Client: My target is the damage-inducible protein DinB from Acidobacteriota, possibly just one domain: MAVTPEALRTHLDYTVWASRRLVNAASSLPAEELTRDFRSADHSILGTLVHVYAADRVWFGRIHGNPPARFIDPENDMRLEVLQNNWPALYKCWQEWASGLSEDSIGSKISYKDLKGNPYETPLWQIVLHVVNHGTHHRGQVSGFLRALGHTPPPVDLIAYYREISHATHK

My starting design is a 70-residue minibinder: MVPRTPLQRANGERFYAKLLERAREAGISFEALDAYVRRRTGRRLRKSGEDAMLFFEALVELLAEQRARR

Where does it sit?

Consultant: The site covers target helices around Arg57 to His64 and Asn85 to Trp97, the Gly65 and Asn66 loop, and a strand from Lys109 to Lys113. The structures and every effect on binding here are computed, not measured. Swaps are always in the binder, and the residues they touch are the target's.

Client: What about Q8F+A64N? Gln8 hydrogen-bonds to the backbone of Arg62 and Ser111, while Ala64 grazes Asn85.

Consultant: Predicted binding is about unchanged, so the start remains the running best. Phe8 loses those bonds and touches only Gly65, but Asn64 bonds to Asn86. The loss and gain may offset each other.

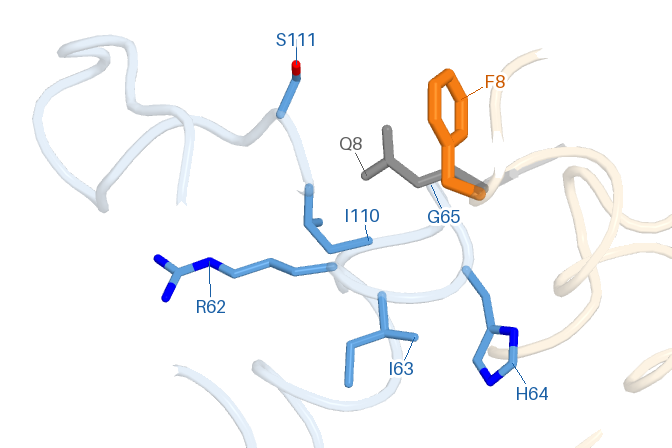
Q8F beside target Arg62, Gly65 and Ser111, with the old side chain gray, the new one orange and target residues blue. The close-ups each come from a single predicted structure, whose polar contacts are dashed; the text follows the consensus of the predictions, so the two can differ.

Client: And V2D+T5M+Q8L+F56L? Val2 rests against Ser111 and Lys113, Thr5 brushes that strand, Gln8 has its backbone bonds, and Phe56 lies on Ala89, Leu90 and Cys93.

Consultant: It scores far below the start, with no reliable placement on the target. Lost hydrogen bonds and reduced hydrophobic cover are both plausible causes.

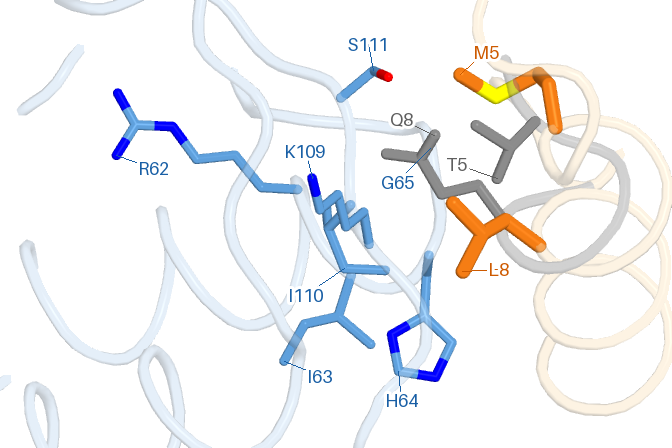
Q8L and T5M laid onto the earlier pose, near target Arg62, Lys109 and Ser111.

Client: R40Q+F56G? Arg40 forms a salt bridge with Asp73 and touches Asn76, and Phe56 covers the Leu90 patch.

Consultant: This is predicted to diminish binding sharply, and the pose is uncertain. Glycine removes the ring and tends to destabilize helices, though the lost charge could also matter.

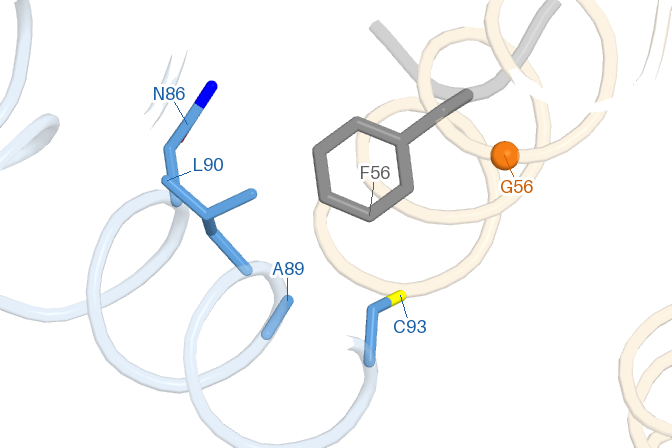
F56G beside target Ala89, Leu90 and Cys93.

Client: Q8I+V60F? Gln8 bonds to the target backbone, and Val60 sits against Asn86 and Ala89.

Consultant: Expect greatly reduced affinity. No dependable pose emerges. Isoleucine cannot replace glutamine's side-chain hydrogen bonds, and phenylalanine may be too bulky for valine's place.

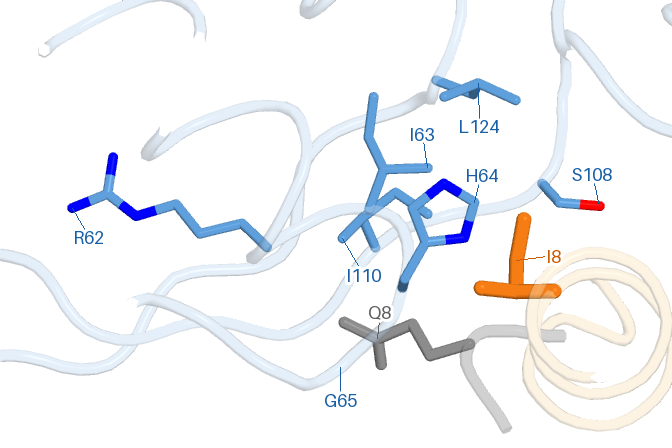
Q8I near target Arg62, His64 and Ile110.

Client: A10E+E57D? Ala10 has no stable contact, and binder Glu57 pairs with target Arg57.

Consultant: The pair is predicted to boost binding and becomes the running best. The shorter Asp57 keeps the salt bridge and Glu10 stays clear of the target, so contacts don't explain the gain.

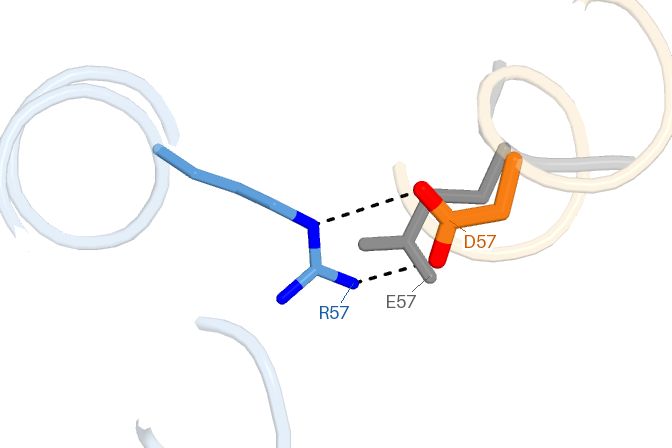
E57D beside target Arg57.

Client: From there, L7M+L63E? Leu7 skims Ser105, Ser108, Ile110 and Leu124, and Leu63 has no regular partner.

Consultant: This is expected to enhance affinity, so both swaps carry forward. Flexible Met7 settles against Ser108, Ile110 and Leu124, possibly filling that patch better. Glu63 makes no lasting contact, but could still contribute. Binder Arg22 loses its bridge to Glu96.

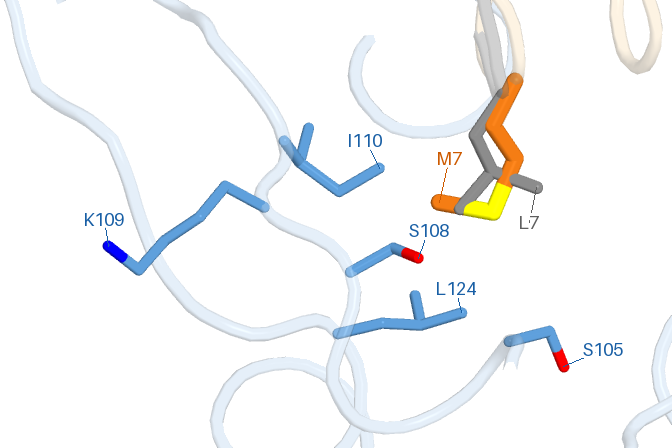
L7M beside target Ser108, Ile110 and Leu124.

Client: K18R+F56E? Lys18 pairs with Glu96, and Phe56 lies on Ala89, Leu90 and Cys93.

Consultant: It falls far below the running best in predicted binding. Arg18 preserves the bridge, whereas Glu56 hardly reaches the patch. Trading a large hydrophobic ring for a charge against nonpolar surface is the likelier cause.

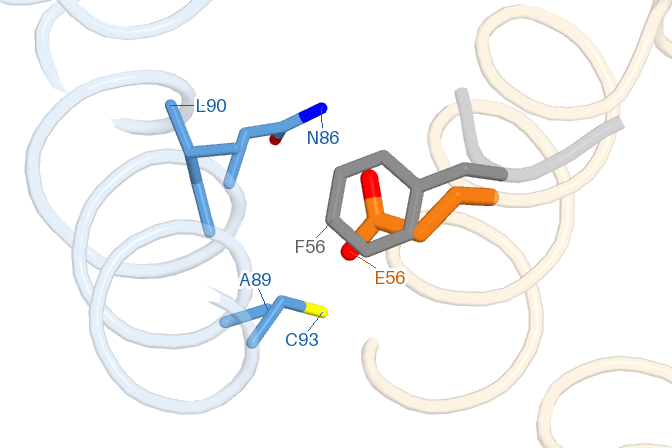
F56E facing target Ala89, Leu90 and Cys93.

Client: R4E+N11E+A52L+V60K? Arg4 touches Gly65, Asn11 bonds to Ile63's backbone, Ala52 grazes Asn66, and Val60 meets Asn86 and Ala89.

Consultant: These are expected to hurt badly, and the binder cannot be placed with confidence. Glu11 cannot donate asparagine's hydrogen bond, and Lys60 puts a charge in a nonpolar residue's place, but neither is isolated.

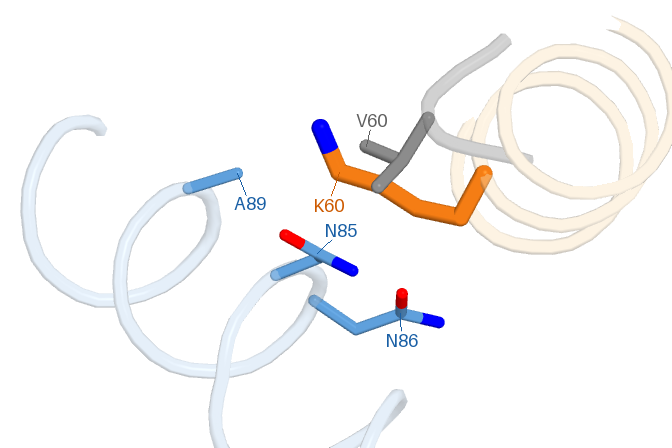
V60K near target Asn85, Asn86 and Ala89.

Client: M7R+R40E+E50W+E61Y? Met7 lies against Ile110 and Leu124, Arg40 now bonds to Asn76, Glu50's backbone bonds to Asn66, and Glu61 engages Arg79 and Asn86.

Consultant: The design scores far below the running best. Glu40 and Trp50 keep their positions' hydrogen bonds, and Arg7 bonds to Ser108 but leaves Ile110. Tyr61 loses its partners altogether, making the missing Arg79 salt bridge a leading suspect.

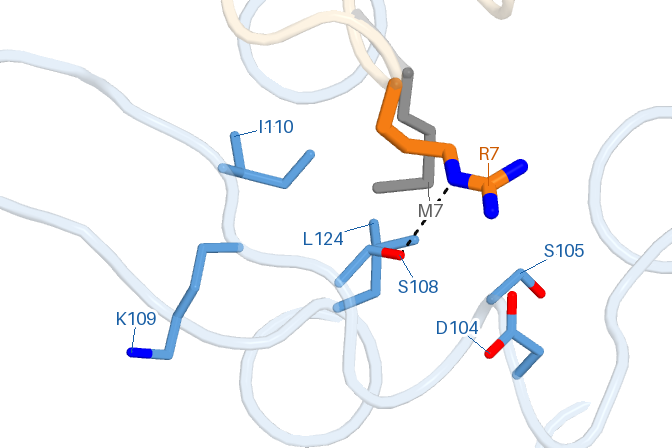
M7R near target Ser108, Ile110 and Leu124.

Client: M7L+L19Q+G49P+D57E? Met7 covers the Ile110 patch, Leu19 has no stable contact, Gly49's backbone bonds to Asn66, and Asp57 pairs with Arg57.

Consultant: Together they are predicted to boost binding, giving a new running best. Leu7 touches only lightly again, Glu57 keeps the bridge, and Gln19 grazes Cys93. Pro49 retains the backbone bond and may stiffen the loop. Binder Asn11 gains a bond to Trp97, and Arg22 regains Glu96. With positions 7 and 57 restored, neither Met7 nor Asp57 appears necessary.

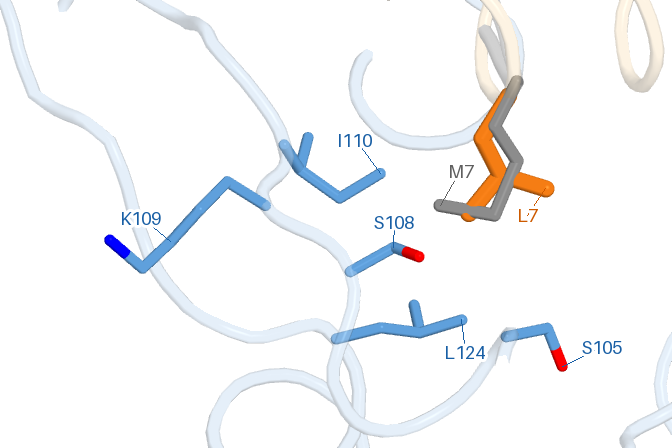
M7L beside target Ser108, Ile110 and Leu124.

Client: M1L+T5E+R22Y+V60Q? Met1 brushes Lys113, Thr5 now bonds to Lys109's backbone, Arg22 pairs with Glu96 near Lys92, and Val60 meets Asn86 and Ala89.

Consultant: That is expected to reduce affinity. Leu1 and Glu5 lose contact, and binder Val2 leaves the strand too. Tyr22 offers Glu96 only a hydrogen bond, and Gln60 keeps just Ala89. The loosened N-terminus may be part of the cost.

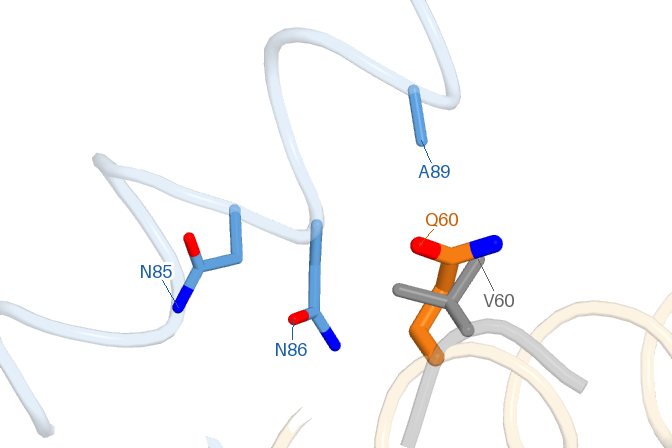
V60Q beside target Asn86 and Ala89.

Client: T5E+F15Y+E50R+A64I? Thr5 holds Lys109's backbone, Phe15 nestles against Phe60, His64 and Cys93, Glu50's backbone bonds to Asn66, and Ala64 grazes Asn85.

Consultant: A large drop in binding is predicted, although Tyr15 and Arg50 keep the old contacts and Ile64 leans on Asn85. Glu5 bonds to Ser111 but approaches Glu121. Repulsion there, or burial of tyrosine's hydroxyl, could be responsible.

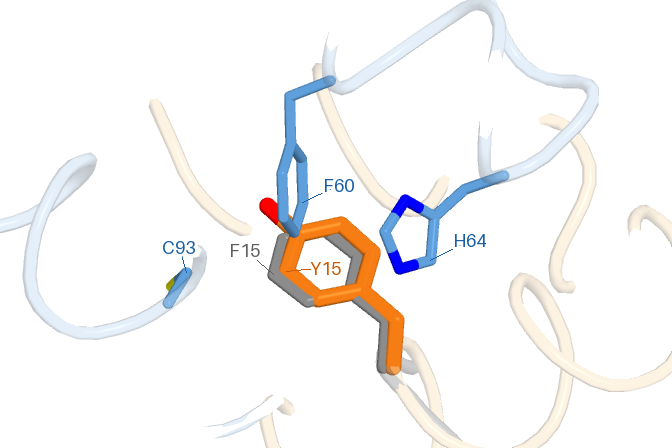
F15Y among target Phe60, His64 and Cys93.

Client: V2F+Q8E+K18E+E61L? Val2 touches Ser111 and Lys113, Gln8 bonds to Arg62 and Ser111, Lys18 now only brushes Glu96, and Glu61 engages Arg79 and Asn86.

Consultant: This scores far below the running best. Phe2 keeps its contacts, but Glu8 loses the Arg62 backbone bond, Glu18 faces the like charge of Glu96, and Leu61 gives up the salt bridge. The mismatches probably add up.

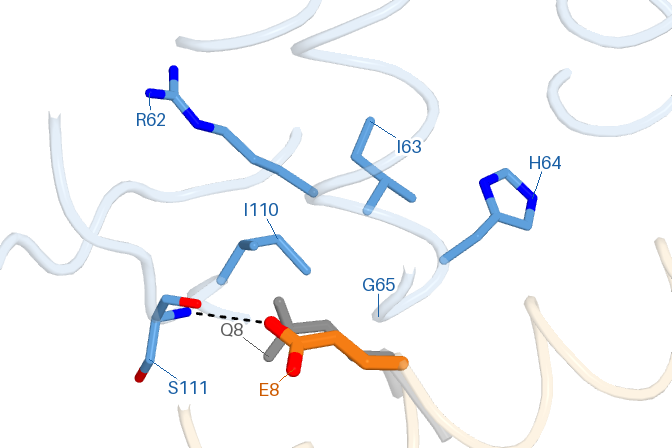
Q8E near target Arg62, Ile110 and Ser111.

Client: A52L+A64Q? These alanines just reach Asn66 and Asn85, respectively.

Consultant: Predicted affinity holds about level, and the running best stays. Leu52 meets His64 and bonds through its backbone to Asn66, while Gln64 bonds to Asn86. However, binder Pro49 and Met53 lose Asn66, and Arg22 loses Glu96, so this looks like an even trade.

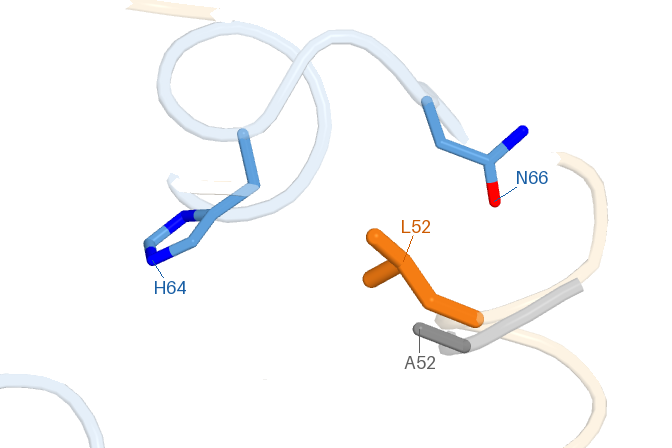
A52L beside target His64 and Asn66.

Client: Q8Y+F15L? Gln8 links the Arg62 and Ser111 backbones, and Phe15 contacts Phe60, His64 and Cys93.

Consultant: They are predicted to diminish binding greatly. Tyr8 touches only Gly65, Leu15 no longer reaches Cys93, and binder Val2 leaves the strand. Phe8 lost the same bonds in a design that held level, which casts some suspicion on the smaller Leu15.

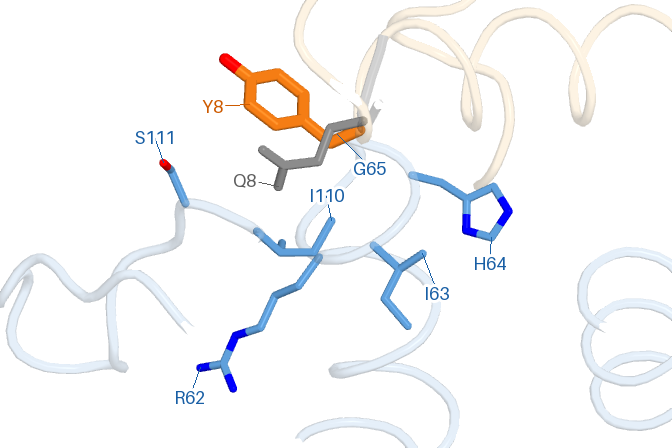
Q8Y near target Arg62, Gly65 and Ser111.

Client: D51F+E61L? Asp51 grazes Asn66, and Glu61 has its salt bridge to Arg79 and hydrogen bond to Asn86.

Consultant: These are expected to hurt. Phe51 still only grazes Asn66, and Leu61 hardly touches either partner. Binder Arg40 now lies near Arg79, and Arg22 loses Glu96. Removing the acid plausibly leaves neighboring positive charges unbalanced.

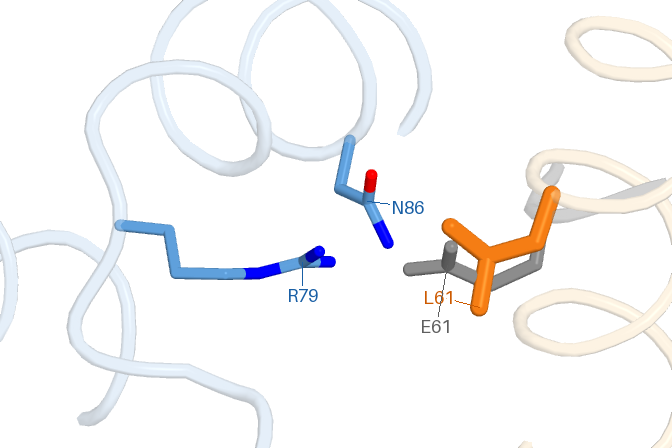
E61L beside target Arg79 and Asn86.

Client: Which design is best overall?

Consultant: The one from M7L+L19Q+G49P+D57E, which differs from the start by A10E+L19Q+G49P+L63E. It scores far above the start, with a confidently predicted interface: MVPRTPLQRENGERFYAKQLERAREAGISFEALDAYVRRRTGRRLRKSPEDAMLFFEALVELEAEQRARR

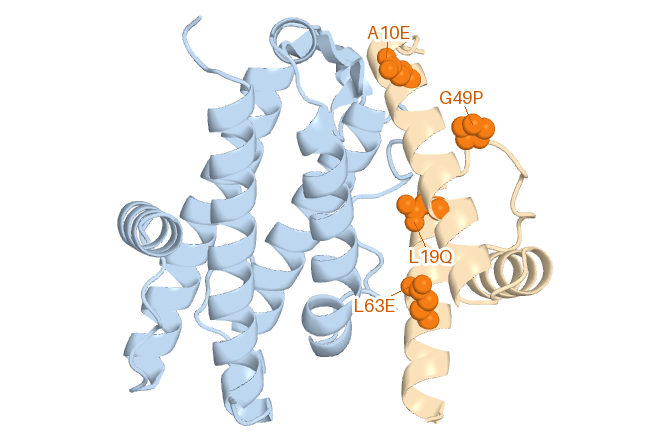
The final complex, with the target pale blue, the binder pale orange and side chains differing from the start as orange spheres.

Client: So what does this target want?

Consultant: The predictions favor a hydrophobic center: binder Phe15 against target Phe60, His64 and Cys93, Phe56 over Ala89, Leu90 and Cys93, and compact Val60 beside Ala89. Around it they favor complementary charges, with Glu61 for target Arg79, either acid at 57 for target Arg57, and Arg22 near target Glu96.

Binder Thr5, Gln8 and Asn11 supply hydrogen bonds to the target backbone, though one design lost Gln8 without a net predicted cost. The loop at 49 and 50 holds target Asn66 through its backbone and accommodates proline. The retained swaps at 10, 19 and 63 put polar side chains where there is little or no contact, so their role is unclear.

The predictions argue against shrinking or adding polarity to the phenylalanines, enlarging Val60, removing the acid at 61, or placing acids near target Glu96 and Glu121. Since swaps always came in groups, each preference remains an inference.